# Fitting a minibinder to a DUF2089 protein

A methionine juts from a helix of the target, a bacterial DUF2089 domain-containing protein, with leucines beside it and charged side chains around them. The binder is an 82-residue helical miniprotein. All structures and binding effects here are computed, not measured.

Target sequence: MPPAHANHPLLSLDQEDLDLIMALVLEGSSLKGLASRMGVSYPTIRSRLDRVIDRLREALEGRQPDPLREMLADLVDRGQLNGNLARRILTVADDRSQLDQHTDRGTT

Starting binder: SPISPEEAEDIARDFVENYLETGSAEEVERGIDDLIERIEEELRRIEAAGGSEEDREDAQQARAALRILFAGRRMIRELIAQ

In silico complex, binder last:
Amino acid sequence: MPPAHANHPLLSLDQEDLDLIMALVLEGSSLKGLASRMGVSYPTIRSRLDRVIDRLREALEGRQPDPLREMLADLVDRGQLNGNLARRILTVADDRSQLDQHTDRGTT
Amino acid sequence: SPISPEEAEDIARDFVENYLETGSAEEVERGIDDLIERIEEELRRIEAAGGSEEDREDAQQARAALRILFAGRRMIRELIAQ
């Protein structure tokens, strides 16, 4: 049986994300200190933390991450897909999802 | 510029293992299948549009990504078949 915390939203995160959170806590919540310790830029650490926050927010709200968006972003990060190409694929995918739903749009 | 089969397998293994930490093998397979379909559809659109240099580069990147995803799908299917 898994431990009592098996359903904790933090446990939905992968090892890299959990390691980032642990390191941030050990640095006293200082992103600047964490970036210095890890030898990476401050924008890099901020971007990674923002992604972790988004994943946690989705888990807390009972939403599942969009696997297509996640996998496309991963391929772009690995240099295996152009970012503009990934955005076009996501735009086509979003348009299909909208066409399958009969949702009125309010005017502003 | 095409990646070797060995490079594709190495990247795919790391890719697949990452998603198996938070999803079932069946969920990961479905995500990869959906992504393959979307990239193949965009590749067909690019190839139909003609041969600008940007289109050729996009097609090459799409094919490279597909090699990775085909390898990943094979790995997942082997896991499910066990």
């Amino acid at each position: 049986m898994p431990p009592a915390h098996a359903n904790h939203p933090l446990l939905s995160l992968d090892q890299e994300d959990l390691d980032l959170i642990m390191a941030l806590v050990l640095e006293g919540s200082s992103l600047k200190g964490l970036a210095s310790r890890m030898g990476v830029s401050y924008p890099t650490i901020r971007s990674r933390l923002d992604r972790v926050i988004d994943r946690l927010r989705e888990a807390l709200e009972g939403r599942q991450p969009d696997p297509l968006r996640e996998m496309l972003a991963d391929l772009v990060d690995r240099g295996q897909l152009n970012g503009n190409l990934a955005r076009r694929i996501l735009t086509v995918a979003d348009d299909r999802s909208q066409l399958d739903q009969h949702t009125d749009r309010g005017t502003t | 510029s095409p990646i070797s089969p060995e490079e594709a397998e190495d990247i795919a293994r790391d890719f697949v293992e990452n998603y198996l930490e938070t999803g079932s093998a069946e969920e990961v397979e479905r995500g990869i299948d959906d992504l393959i379909e979307r990239i193949e559809e965009e590749l067909r659109r690019i190839e139909a549009a003609g041969g600008s240099e940007e289109d050729r580069e996009d097609a090459q990147q799409a094919r490279a990504a597909l090699r990775i995803l085909f390898a990943g799908r094979r790995m997942i299917r082997e896991l499910i078949a066990q």

Each design mutates the parent, meaning the best binder so far, and is compared with it.

## Around the target's methionine

Problem: With F15M and G23Y, does the binder hold the target any differently?

Solution: Yes, it is predicted to hold better, and this design becomes the parent. In helix 1, Met15 keeps phenylalanine's contacts with target Met71, Asp74 and Leu75 and adds Arg78. In the loop, where glycine has no lasting contact, Tyr23 lies against target Pro67 and hydrogen-bonds to Glu70. The pose also shifts, and neither mutation can take sole credit.

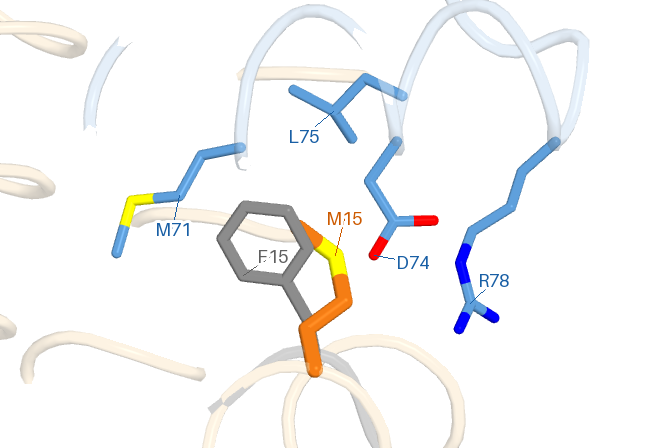
F15M near target Met71, Asp74, Leu75 and Arg78 (blue), with the old side chain (gray) overlaid on the pose of the new (orange). Throughout, dashed lines are the polar contacts of just the one model drawn; the text follows the consensus of the predictions, so the two can differ.

Problem: Is this binder improved by M15I with Q61S?

Solution: It appears not; predicted binding worsens greatly. In the parent, Met15 meets the target helix, while Gln61 in helix 3 hydrogen-bonds to target Asn82. A branched isoleucine may fit poorly or serine may fall short, but there is no reliable structure to tell.

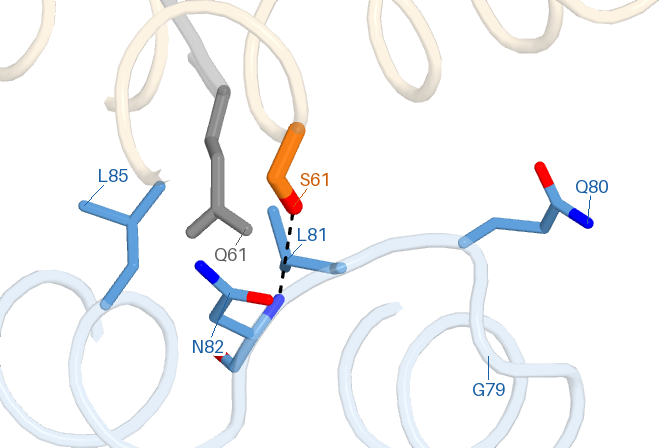
Q61S beside target Gln80, Leu81 and Asn82.

Problem: What verdict describes the binding consequence of M15Q?

Solution: Decline, by prediction. Gln15 loses target Met71 and only grazes Asp74, Leu75 and Arg78. In this parent, the polar amide seems unable to replace methionine's packing.

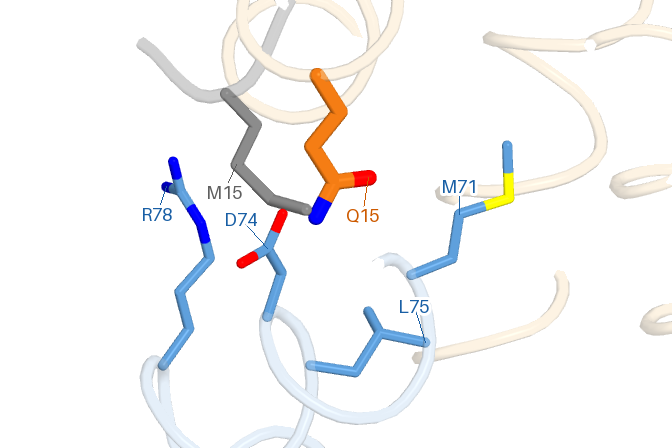
M15Q facing target Met71, Asp74, Leu75 and Arg78.

## Salt bridges and neighbouring hydrophobic patches

Problem: Does the E42K design lose affinity?

Solution: Yes, predicted affinity is lost. Glu42 in helix 2 forms a salt bridge with target Arg88 and rests against Ile89. Lysine probably turns attraction into repulsion, although the mutant cannot be placed with confidence.

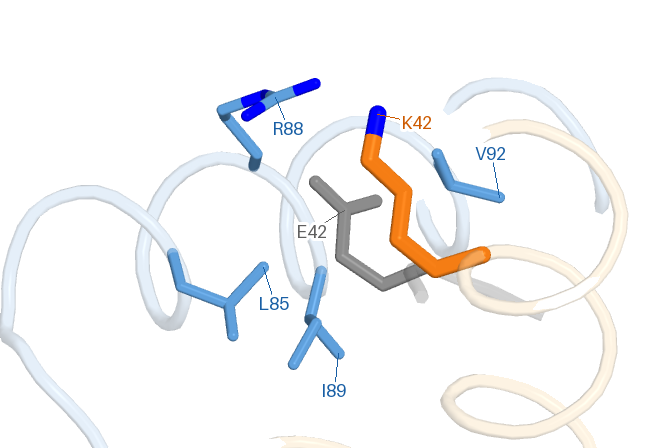
E42K near target Arg88 and Ile89.

Problem: Does D14Q make the association less stable?

Solution: No, modelled stability is about the same. In helix 1, Asp14's salt bridge to target Arg78 becomes a hydrogen bond, suggesting that a neutral polar partner suffices.

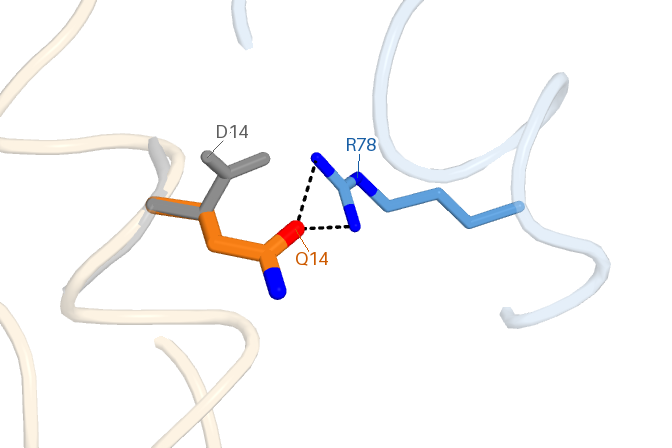
D14Q beside target Arg78, with the old binder overlaid on the new pose.

Problem: If we swap in A65I, does the binder's hold change?

Solution: Yes, it is predicted to loosen. Ala65 in helix 3 touches target Leu81. Isoleucine also reaches Leu75 and Gln80, but binder Ile68 loses its own contact with Leu75. The added bulk may crowd a spot that is already filled.

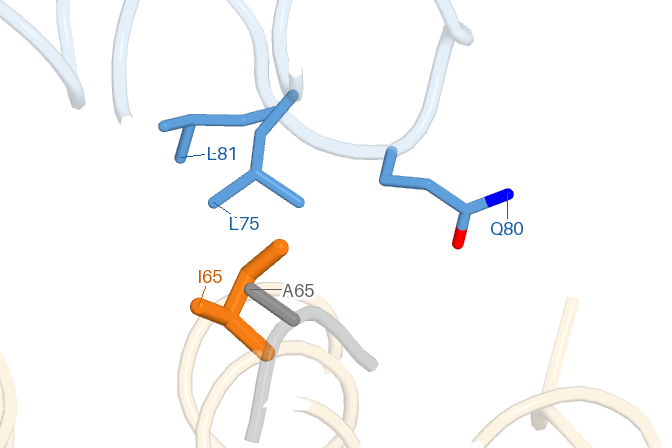
A65I among target Leu75, Gln80 and Leu81.

Problem: Is the binder improved by I39T?

Solution: It appears not; predicted binding is similar. Both side chains reach from helix 2 to target Ile89, so threonine's methyl group may supply enough nonpolar surface.

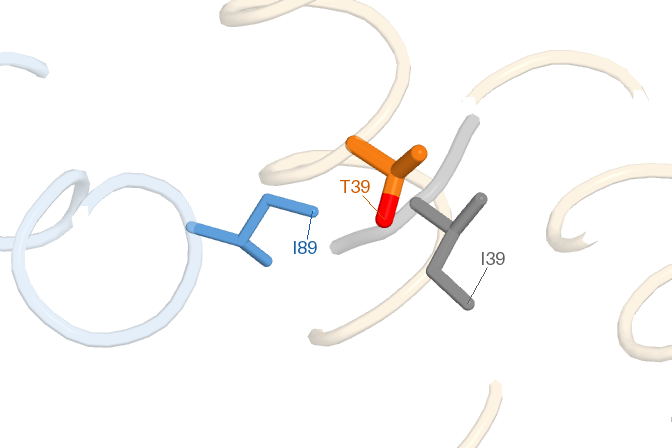
I39T against target Ile89.

## The two ends of the interface

Problem: What does Y19M do to binding?

Solution: Improvement is the prediction, and this design becomes the parent. Tyr19 in helix 1 hydrogen-bonds to target Asp74 and the Glu70 backbone. Methionine gives up both bonds, keeps the packing against Glu70 and Met71, and adds Pro67. A flexible chain may settle here more easily than a rigid ring.

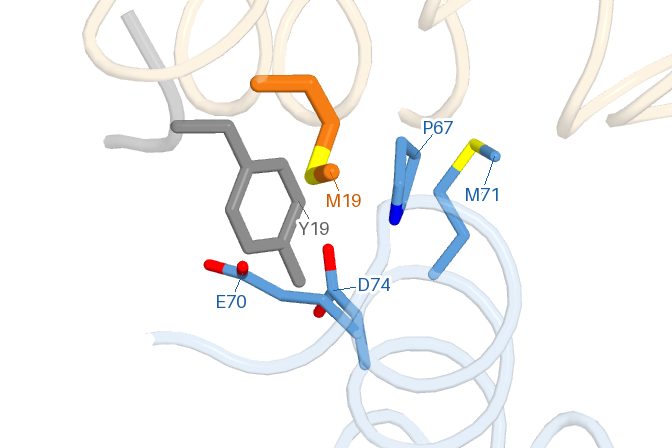
Y19M near target Pro67, Glu70, Met71 and Asp74.

Problem: Does the E42D design lose affinity?

Solution: Yes, computed affinity falls sharply. Asp42 still pairs with target Arg88 but no longer touches Ile89, and binder Glu41, Asp58 and Gln61 also lose contacts. Glutamate's extra methylene apparently matters along with its charge.

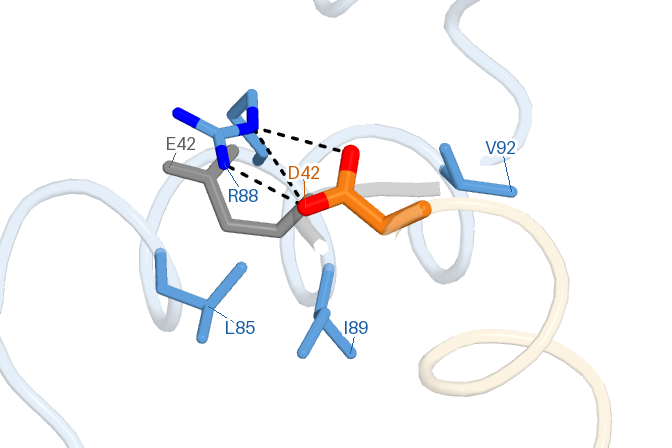
E42D near target Arg88 and Ile89.

Problem: Do M19Q and Y23F together make the association less stable?

Solution: No, predicted stability is much the same. Gln19 retains only target Met71, while Phe23 trades the hydrogen bond to target Glu70 for packing and stays along Pro65, Asp66 and Pro67. The ring may matter more than its hydroxyl.

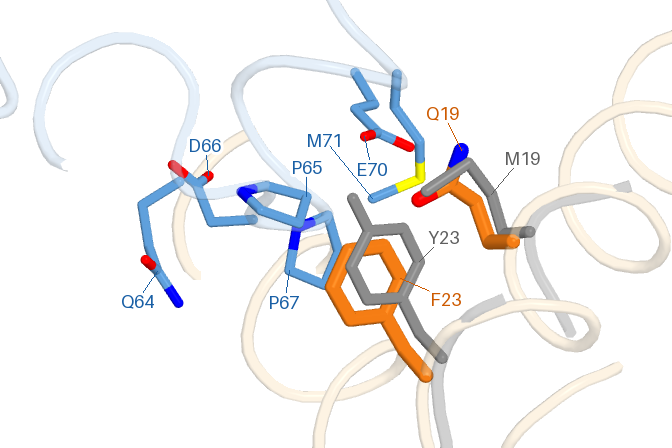
M19Q and Y23F along target Pro65, Asp66, Pro67, Glu70 and Met71.

Problem: With R38A swapped in, does the binder hold on any differently?

Solution: Yes, it is predicted to hold far better, and this design becomes the parent. Arg38 in helix 2 touches target Leu68 and Val92 and hydrogen-bonds to the backbone of Leu90 and Val92. Alanine sits against Val92 and Ala93. Binder Leu35 regains target Met71, and binder Glu41 gains a salt bridge to Arg96. Removing a long, positive side chain near that target arginine plausibly lets the helix seat better.

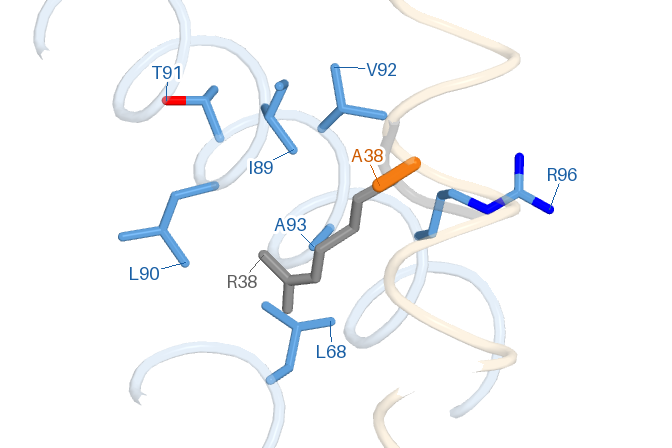
R38A near target Leu68, Val92, Ala93 and Arg96.

## The polar rim and the patch within it

Problem: Is the binder improved by Y23F alone?

Solution: It appears not; the prediction hardly changes. Phe23 cannot hydrogen-bond to target Glu70 but still covers it and Pro67, so the hydroxyl looks dispensable.

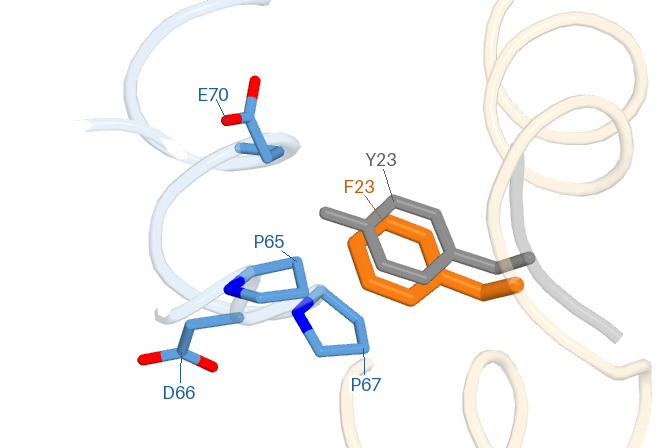
Y23F beside target Pro65, Asp66, Pro67 and Glu70.

Problem: What verdict sums up the binding effect of D14E?

Solution: None, as modelled. Either acid forms the salt bridge with target Arg78, whose flexible side chain may absorb the difference in length.

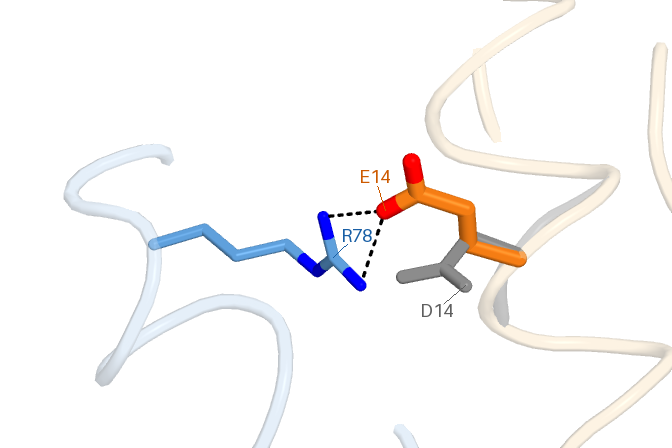
D14E beside target Arg78, with the old binder overlaid on the new pose.

Problem: Does E42K cost affinity in the present parent?

Solution: Yes, a great deal of predicted affinity is lost. Glu42 again engages target Arg88 and Ile89, while the lysine design has no dependable structure. Charge repulsion remains the likely cause.

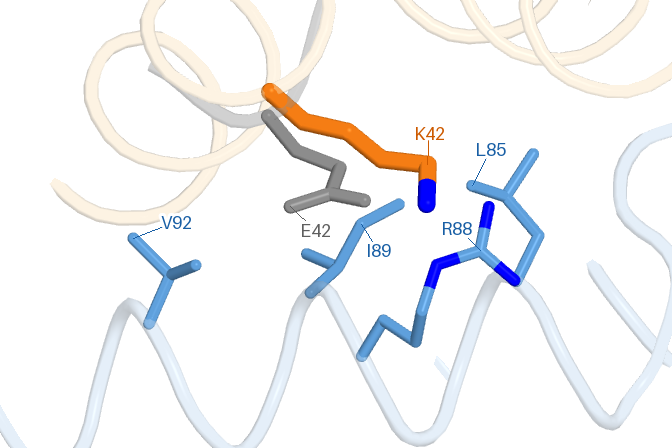
E42K laid onto the parent's pose, near target Arg88 and Ile89.

Problem: Does M19Q alone make the association less stable?

Solution: No, computed stability is about level. Gln19 keeps methionine's contacts with target Pro67 and Met71 and now hydrogen-bonds to Glu70. This fits a position that takes a slender, flexible chain, polar or not.

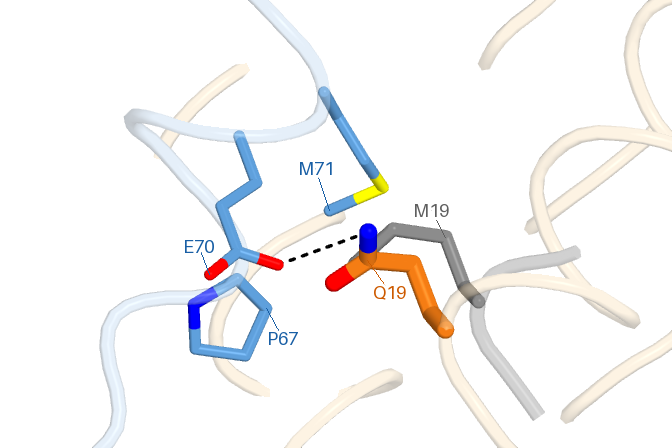
M19Q near target Pro67, Glu70 and Met71.

Problem: If we swap in M15V and E42K, does the hold change?

Solution: Yes, it is predicted to be far weaker. Val15 touches target Arg78 instead of Met71. Lys42 lies against target Leu85, Arg88 and Ile89, with like charges side by side in place of the salt bridge. E42K alone produces a large drop, so valine's share is unclear.

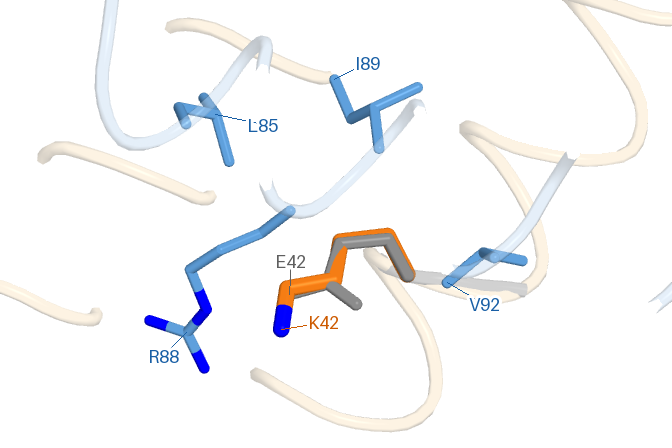
E42K among target Leu85, Arg88, Ile89 and Val92.

Problem: Is the binder improved by E41Y?

Solution: It appears not; modelled binding stays similar. In helix 2, Tyr41 keeps contact with target Val92 but forfeits the salt bridge to Arg96, which therefore seems optional.

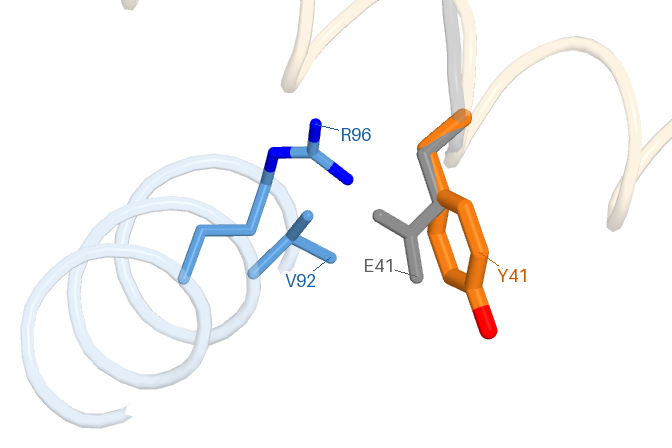
E41Y beside target Val92 and Arg96.

Problem: What is the binding consequence of E27F?

Solution: None, by prediction. Glu27 in helix 2 only brushes target Pro67. Phenylalanine makes fuller contact, but perhaps too far out on the edge to matter.

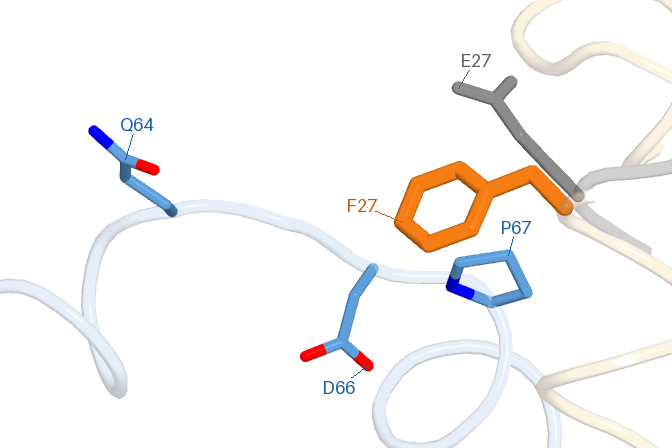
E27F near target Gln64, Asp66 and Pro67.

Problem: Does the design with M15Q and Y23F lose affinity?

Solution: No, predicted affinity is preserved. Gln15 keeps methionine's contact with target Met71 and adds hydrogen bonds to its backbone and to Asp74. Phe23 loses the bond to target Glu70 but stays against it. Glutamine's new bonds may explain why it is tolerated here and not earlier, though both the parent and the accompanying mutation differ.

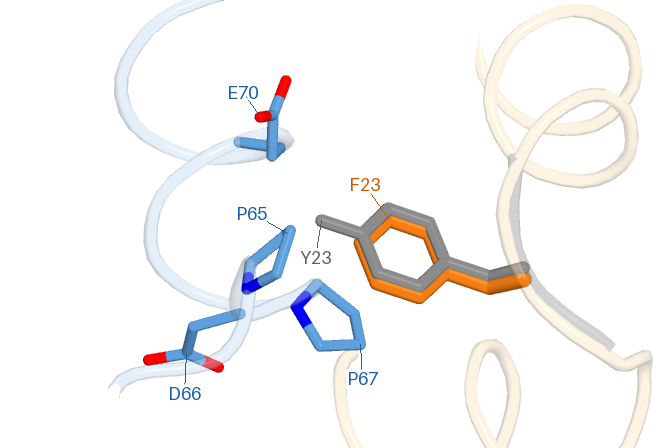
Y23F along target Pro65, Asp66, Pro67 and Glu70.

## The whole interface

The best design carries F15M, Y19M, G23Y and R38A. Its interface is confidently modelled, and it is predicted to bind far better than the start.

Final binder: SPISPEEAEDIARDMVENMLETYSAEEVERGIDDLIEAIEEELRRIEAAGGSEEDREDAQQARAALRILFAGRRMIRELIAQ

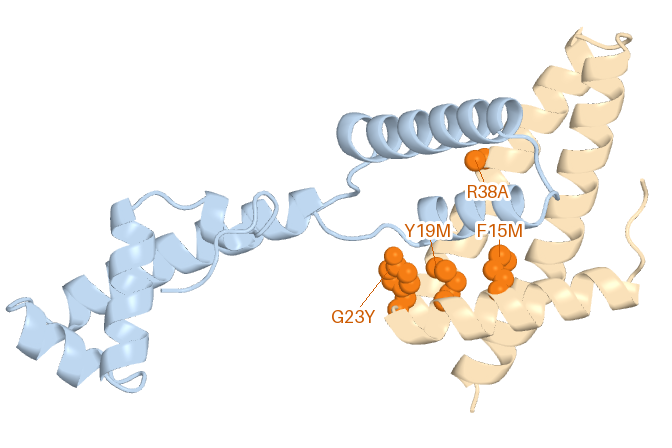
The final complex, with the target pale blue, the binder pale orange and the mutated side chains as orange spheres.

The predictions favor a binder that covers target Met71 and its neighbouring leucines, here with Met15, Met19, Ile32, Leu35 and Ile68. On the binder, they favor methionine at 15, where glutamine depends on context, flexible methionine or glutamine at 19, and probably an aromatic ring at 23 over target Pro67. Helix 2 does best with a small alanine at 38 against target Val92 and Ala93, and glutamate at 42 reaching both Arg88 and Ile89.

Binder positions 14, 27, 39 and 41 tolerate the alternatives tried. The predictions argue against arginine at 38, isoleucine's bulk at 65, pairing Ile15 with Ser61, and either shortening Glu42 or reversing its charge.